# Mutating a minibinder against a Lachnospiraceae phosphoesterase

Our target was a phosphoesterase from a Lachnospiraceae bacterium.

Target sequence: MKILIVSDTHGYNDTMYSVIARESPFDILIHCGDIEGEYDRLRTKVDCTLHVVAGNNDYDTDMERIKVIDIGNYRAVITHGHRYHLYSGYDPLFYLAAENHADYVIFGHTHVPVIHEEGPVTLINPGSLTYPRQHGRVPTYIVGTMENGKKPEFEIRQI

Starting binder: SPEIGQYLNAIDDYLYDNSDTVSQDSKDAFYAAVNLYVIYPGDQKDLDYMQDSIAKINPDDHPELYQMFVELYELLKQ

In silico complex, binder last:
Amino acid sequence: MKILIVSDTHGYNDTMYSVIARESPFDILIHCGDIEGEYDRLRTKVDCTLHVVAGNNDYDTDMERIKVIDIGNYRAVITHGHRYHLYSGYDPLFYLAAENHADYVIFGHTHVPVIHEEGPVTLINPGSLTYPRQHGRVPTYIVGTMENGKKPEFEIRQI
Amino acid sequence: SPEIGQYLNAIDDYLYDNSDTVSQDSKDAFYAAVNLYVIYPGDQKDLDYMQDSIAKINPDDHPELYQMFVELYELLKQ
């Protein structure tokens, strides 16, 4: 199983579609929010399972703000992360994981890629393909791979 | 510093709650402050960019936000 995770494209979608082409084939696409009007088009452009959550710049009421999904025997909570006070540590995301019995929290908003394991929970942020905010300012995304009966593994990739 | 994180969270919430009326200069100031906190404390280019962005903000439109930026800038330049 192969999972592609992107976020915070902010309506500038050429890089996202290049990443989709480069990483094809894959089974699941996750967009962590601030997709800003591209959801309907993206849905017609991919043939995989698609999960999109609403970010702080998404005004469409049809998109959920939190999604809970299963990745094999593991549970992930997907949220954009706005209003979780991400600049004072990750405690609110760990509480969110506990509330949903989740092994993963997959989020965005900060435009900074993160893979952070703490106890039973792993926090995952793909960064931004459009407006990266980490040192070097390189656009990033995340690929997850899972063999049957094994824990999924995630890797930050750069453009 | 826990104080910087608290300012960033308060500004982040304010920008979300007032997204229809806040200026792009306010967003630019916030993004510069995030870079200073996350990547390079004390980076002069980000400090200058933040200061220039704050200078373009009309302090009468959102006076509480403006004051938070002024106080945050002083913390970040230390």
């Amino acid at each position: 199983m192969k999972i592609l995770i992107v976020s915070d494209t902010h309506g500038y979608n050429d890089t996202m579609y290049s990443v989709i082409a480069r990483e094809s084939p894959f089974d699941i696409l996750i967009h962590c929010g601030d997709i800003e009007g591209e959801y309907d088009r993206l849905r017609t452009k991919v043939d995989c399972t698609l999960h999109v959550v609403a970010g702080n710049n998404d005004y469409d009421t049809d998109m959920e703000r939190i999604k809970v999904i299963d990745i094999g025997n593991y549970r992930a909570v997907i949220t954009h992360g706005h209003r979780y006070h991400l600049y004072s540590g990750y405690d609110p995301l760990f509480y969110l994981a506990a509330e949903n019995h989740a092994d993963y929290v997959i989020f965005g908003h900060t435009h900074v890629p993160v893979i952070h394991e703490e106890g039973p929970v792993t926090l995952i942020n793909p960064g931004s393909l459009t407006y990266p905010r980490q040192h070097g300012r390189v656009p990033t995304y995340i690929v997850g791979t899972m063999e049957n009966g094994k824990k999924p593994e995630f890797e930050i990739r750069q453009i | 510093s826990p104080e910087i994180g608290q300012y960033l969270n308060a500004i982040d919430d304010y920008l979300y709650d007032n997204s229809d009326t806040v200026s792009q200069d306010s967003k630019d100031a916030f993004y510069a402050a995030v870079n200073l906190y996350v990547i390079y404390p004390g980076d002069q280019k980000d400090l200058d960019y933040m200061q220039d962005s704050i200078a373009k903000i009309n302090p009468d439109d959102h006076p509480e936000l403006y004051q938070m930026f002024v106080e945050l800038y002083e913390l970040l330049k230390q």

However plausible they seem, the structures and binding effects described here were all computed, and none was measured.

## Step 1: D12E

We began with D12E, in the binder's first helix, and predicted binding was reduced. The aspartate had hydrogen-bonded to target H109, and glutamate kept that bond. New contacts appeared elsewhere, with target R83 and R133, while binder Y40 left target H135. Perhaps the longer side chain shifted the fit. The starting design remained the current lead.

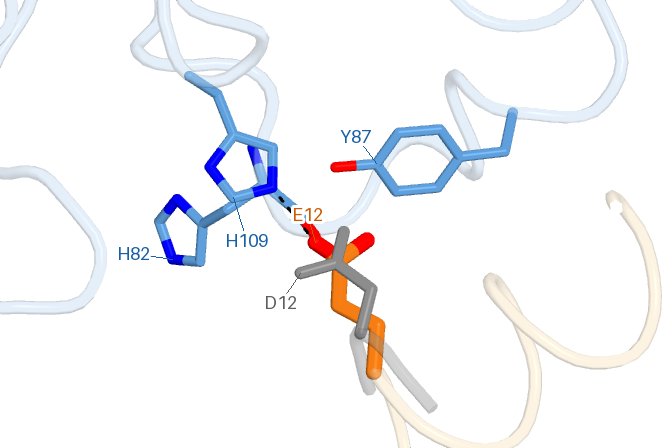
D12E is shown with the old side chain in gray, the new one in orange, and target H82, Y87 and H109 in blue. The close-ups each come from a single predicted structure, whose polar contacts are dashed; the text follows the consensus of the predictions, so the two can differ.

## Step 2: L8F

One turn back along that helix, L8F came out far behind in the prediction. Leucine and phenylalanine both rested against target Y87, but binder Y37 lost its own contact with that ring. The larger residue may have crowded a neighbor out.

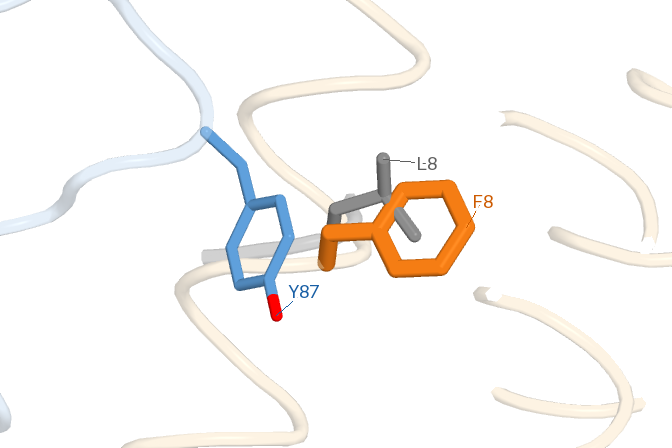
Here is L8F beside target Y87.

## Step 3: D17G+V38I

The pair D17G+V38I brought a large predicted loss. In helix 1, glycine removed the salt bridge to target R83, and binder Y16 also lost contact with that arginine. In helix 2, valine had only grazed target V112, whereas isoleucine reached target Y87. The missing bridge is a natural suspect, but we cannot separate the two mutations.

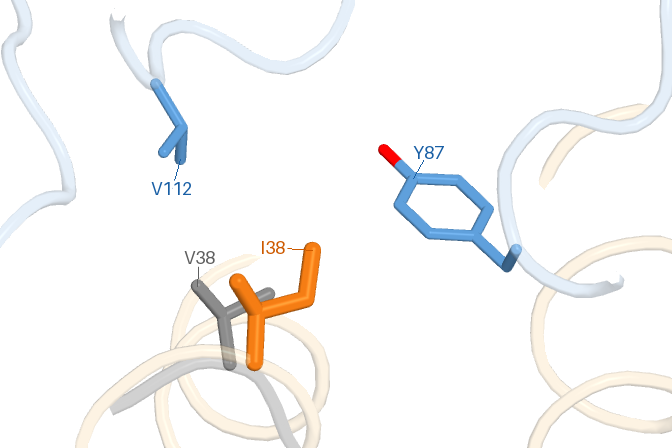
V38I appears with target Y87 and V112.

## Step 4: L15M+D25A

L15M+D25A, in helices 1 and 2 respectively, was predicted to be harmful. Neither position made lasting contact with the target, before or after, so the contacts leave this result unexplained.

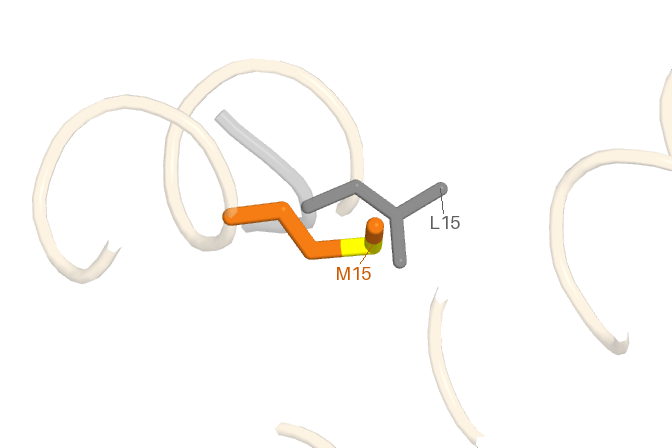
This is L15M, with no target residue near enough to draw.

## Step 5: N9F

With N9F, in helix 1, predicted binding was sharply reduced. The asparagine had nestled against target H85 and Y87, hydrogen-bonding to the Y87 backbone and to S88. Phenylalanine's bulky ring cannot make those bonds. That is a likely explanation, although the variant could not be placed reliably on the target.

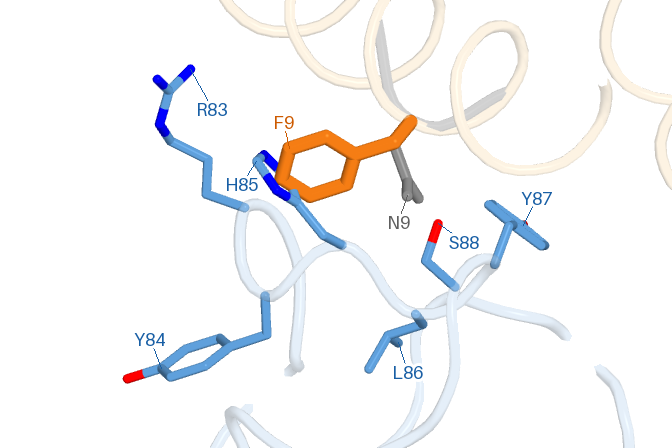
N9F is laid onto the earlier design's pose, beside target residues R83 through S88.

## Step 6: Q6S+Y40S

Q6S+Y40S left predicted binding essentially unchanged. Position 6, in helix 1, skimmed target S88 with either residue. In the loop after helix 2, Y40 had leaned on target H135, while serine just brushed target R137. The tyrosine's packing therefore looked dispensable, but neither mutation was kept.

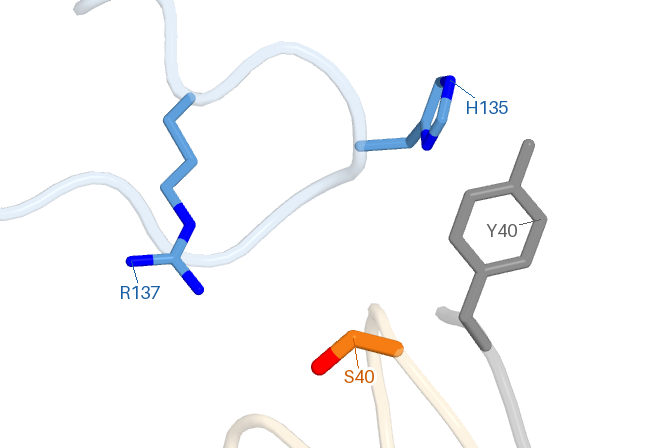
Y40S is seen near target H135 and R137.

## Step 7: N9D

N9D came out ahead in the prediction and became the current lead. Aspartate preserved the asparagine's contacts and added hydrogen bonds to the backbone of target L86 and S88. Binder S19 also gained a hydrogen bond to target Y59.

Why might so small a change matter? A carboxylate accepts hydrogen bonds on both oxygens, so it probably suited the backbone NH groups of this target loop better than an amide did.

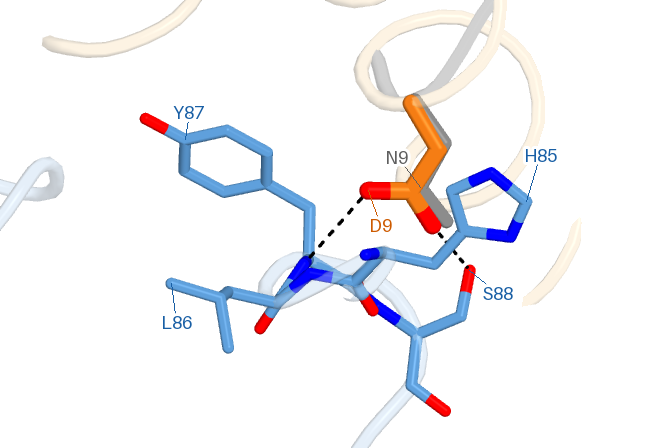
Here N9D faces target H85, L86, Y87 and S88.

## Step 8: Q6P+I39T

Adding Q6P+I39T improved predicted binding, and both mutations joined N9D in the current lead. In helix 2, I39 had lain against target R133, Q134, H135 and R137. Threonine kept the packing with the arginines and hydrogen-bonded to the R133 backbone. Proline, like glutamine, hardly met target S88, and binder S19 lost its bond to target Y59. The new backbone bond may explain the gain, but neither mutation was tried alone.

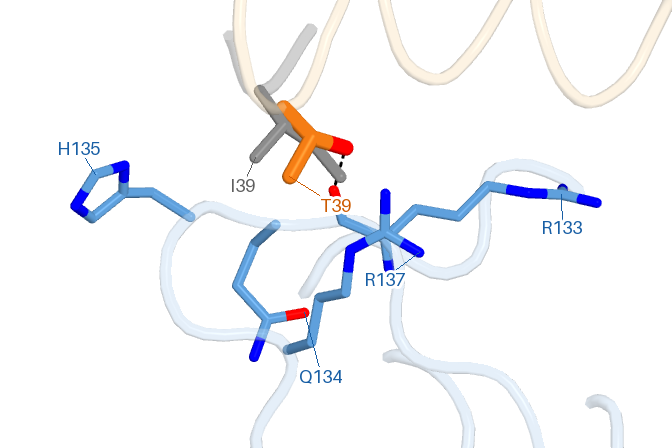
I39T is shown among target R133, Q134, H135 and R137.

## Step 9: D12L

D12L was predicted to be very harmful. Leucine lay against target H82 and gave up the aspartate's hydrogen bond and packing with target H109. Binder D9 also lost its bond to the backbone of target L86. Apparently, hydrophobic contact was a poor substitute for the polar link.

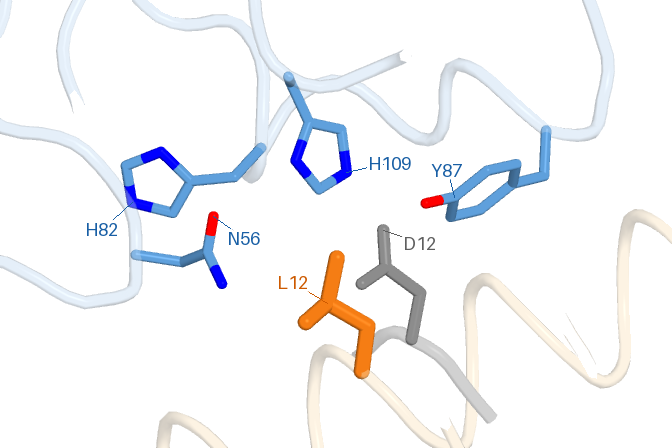
This view shows D12L with target N56, H82, Y87 and H109.

## Step 10: D17A+Y37R

D17A+Y37R fell far behind the current lead in the prediction. Alanine abolished the salt bridge to target R83. In helix 2, Y37 had packed against target Y87 and bonded to its backbone, whereas arginine scarcely reached it. Binder T39 and Y40 lost contacts too, although binder F30 gained one with target Y87. Either mutation could have done the damage.

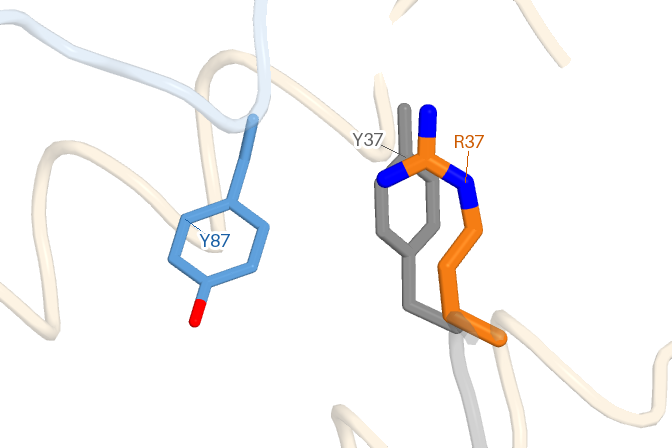
Y37R appears beside target Y87.

## Step 11: D9Y+N35G

A large predicted loss followed D9Y+N35G. No trustworthy bound arrangement emerged, so we can reason only from what was removed. D9 had bonded to the target backbone from L86 to S88, while N35, in helix 2, had merely brushed target R133 and R137. The result echoed N9F, suggesting that rings fit poorly at position 9, though glycine may also have weakened helix 2.

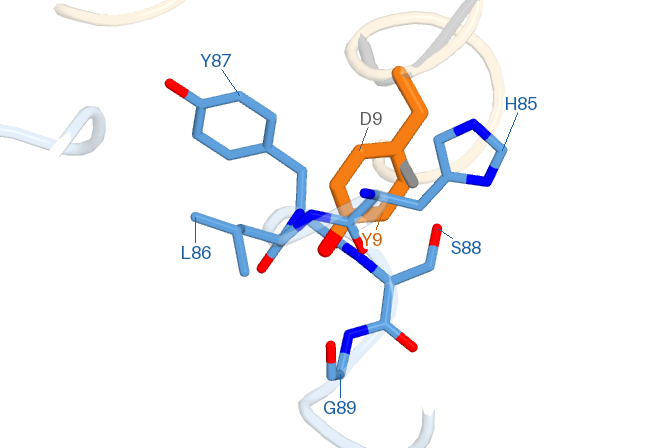
D9Y is laid onto the earlier design's pose, near target residues H85 through G89.

## Step 12: Y40Q+D46E

Y40Q+D46E was predicted to be harmless, with no clear gain, and the current lead stood. Glutamine traded the tyrosine's packing on target H135 for a hydrogen bond to target R137. In helix 3, glutamate lost the aspartate's faint contact with that arginine. Once again, position 40 seemed tolerant.

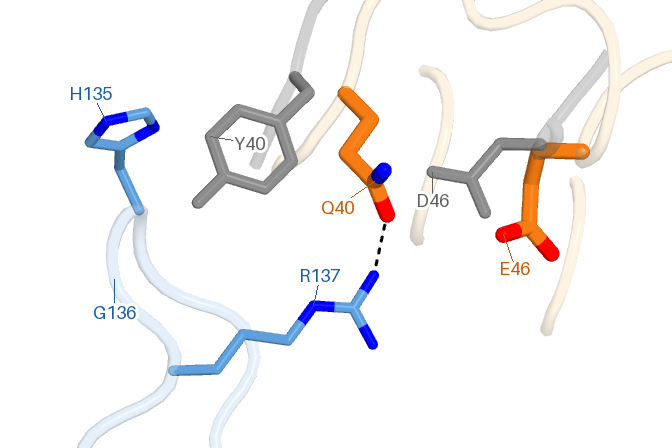
Y40Q+D46E is shown with target H135, G136 and R137.

## Step 13: D13N

D13N, in helix 1, greatly reduced predicted binding. Aspartate had hydrogen-bonded to target H85, while asparagine made only glancing contact with target H82, R83 and H85. Notice the parallel with position 9: between side chains of nearly identical shape, the prediction preferred the acid. Here its charge probably suited the nearby arginine and histidines.

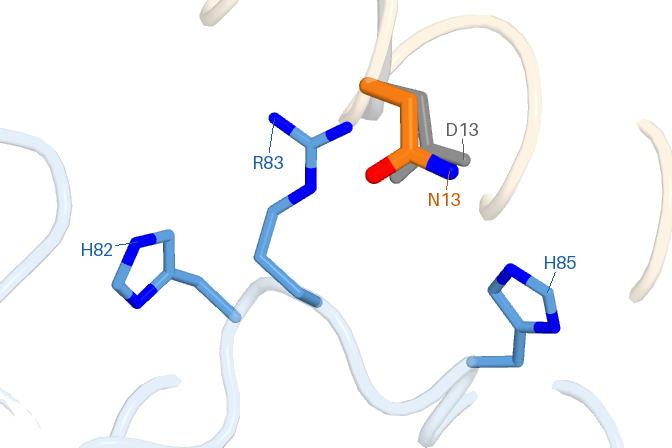
Here is D13N next to target H82, R83 and H85.

## Step 14: Y16W+Y37N

Y16W+Y37N came out behind in the prediction. In helix 1, tryptophan retained the tyrosine's contacts with target N56, H82 and R83 and extended to target R65. Asparagine at 37, however, lost the backbone bond and most of the contact with target Y87. That loss may have dominated, but the effect of tryptophan alone remained unknown.

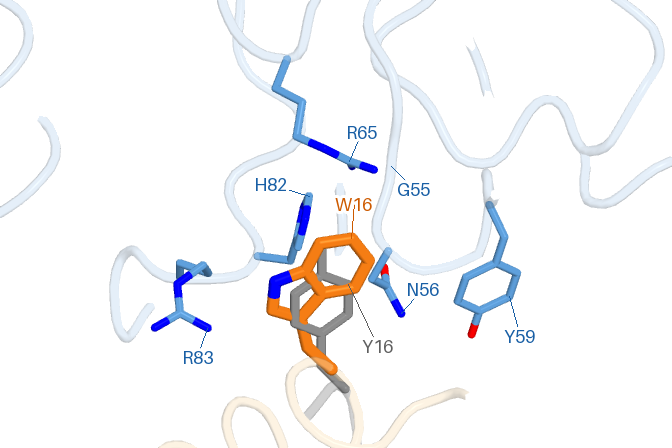
Y16W appears among target residues including N56, R65, H82 and R83.

## Step 15: Y31F

After Y31F, in helix 2, predicted binding was about the same. Both rings only skirted target R133, so the hydroxyl seemed to contribute little. Binder D13 gained a salt bridge to target R83, and binder N35 a hydrogen bond to target R133, without evident benefit. The mutation was not carried forward.

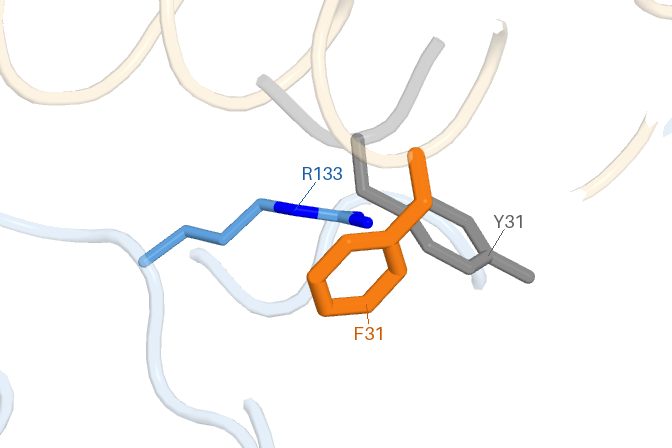
Y31F is seen near target R133.

## Step 16: D12E+Y40T

D12E+Y40T produced a predicted loss. Glutamate again held on to target H109, while threonine left target H135 and barely met target R137. Binder D9 lost its bond to target L86, and binder S19 its packing on target Y59. Since D12E had been unfavorable alone and position 40 had tolerated other mutations, glutamate was the likelier cause.

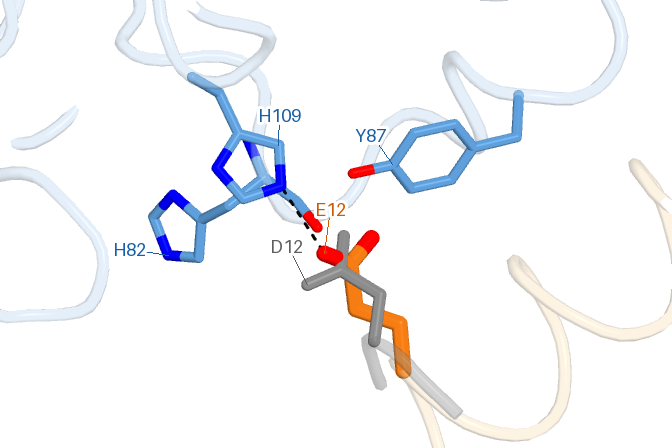
This view shows D12E with target H82, Y87 and H109.

## Step 17: S19G+F30T

Predicted binding dropped steeply with S19G+F30T. S19, in the loop after helix 1, had rested on target Y59, and F30, in helix 2, had grazed target Y87. Neither replacement kept a lasting contact. Despite some gains elsewhere, binder D9, Y16 and D17 lost their links to target L86, N56 and R83, respectively. Such scattered changes suggest that the binder's shape or seating had shifted.

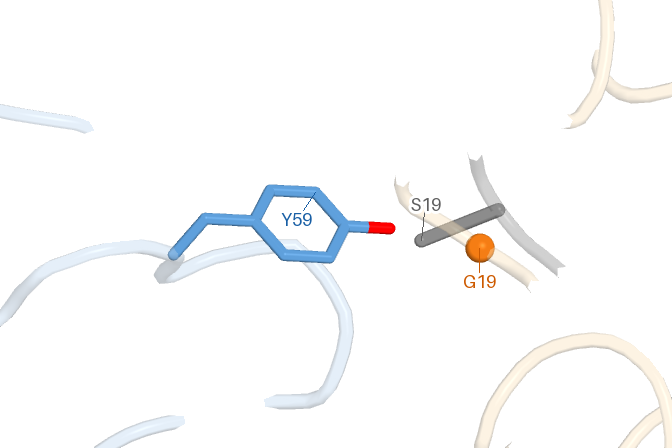
S19G is shown beside target Y59.

## Step 18: V34S

V34S, in helix 2, was predicted to be harmful. Valine had packed against both Y87 and R133 of the target. Serine stayed with R133 and even hydrogen-bonded to it, but lost Y87. Other contacts formed, yet binder Y37 and T39 lost their bonds to the target backbone. The nonpolar valine probably helped seat this helix.

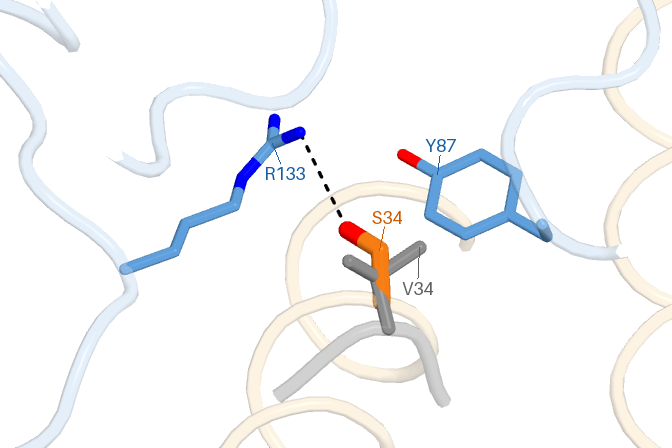
Here is V34S with target Y87 and R133.

## Step 19: D9N+D12I

D9N+D12I came out far behind in the prediction, and its placement on the target was too uncertain to read contacts from. It removed the carboxylates that had engaged the target's L86 to S88 backbone and H109. Earlier steps favored aspartate at each position, so both mutations may have contributed.

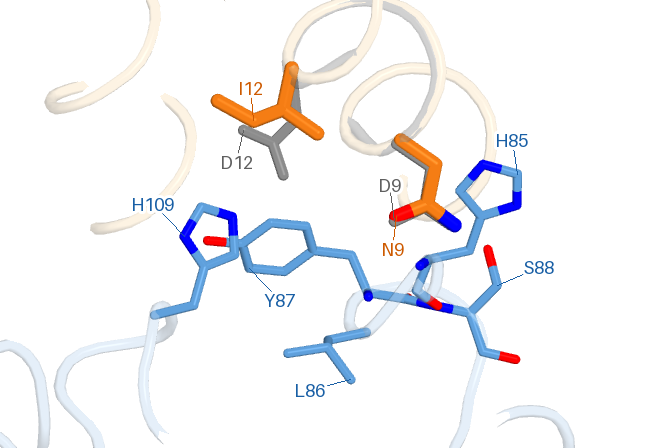
D9N+D12I is laid onto the earlier design's pose, with target H85 through S88 and H109.

## What this target wants from a binder

The best design overall was the current lead from step 8, carrying N9D+Q6P+I39T. Its predicted binding was improved over the start, and its interface was modelled with confidence.

Final binder: SPEIGPYLDAIDDYLYDNSDTVSQDSKDAFYAAVNLYVTYPGDQKDLDYMQDSIAKINPDDHPELYQMFVELYELLKQ

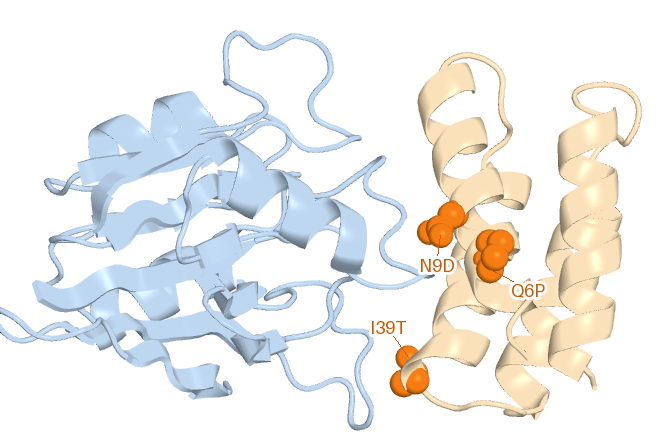
The whole final complex shows the target in pale blue, the binder in pale orange, and the side chains changed from the start as orange spheres.

So what should we take home? On helix 1, the predictions favored an acidic face: D9 for the target backbone from L86 to S88, D12 for target H109, and D13 for target H85. The salt bridge from D17 to target R83 probably mattered too, although D17 was only mutated in pairs. Alongside these acids, Y16 laid a ring against target N56, H82 and R83.

Around target Y87, the predictions favored modest aliphatic side chains at binder positions 8 and 34 and, judging from paired mutations, tyrosine at 37. Threonine at 39, bonded to the backbone of target R133, was favored together with proline at 6. Binder positions 31 and 40 tolerated some change.

The predictions argued against rings at binder positions 8 and 9, amides in place of the acids at 9 and 13, a longer or hydrophobic residue at 12, and serine at 34. Every variant that introduced glycine also fared badly, though always with a second mutation. Above all, they favored short acidic side chains set against the target's loops, with snug packing around its Y87.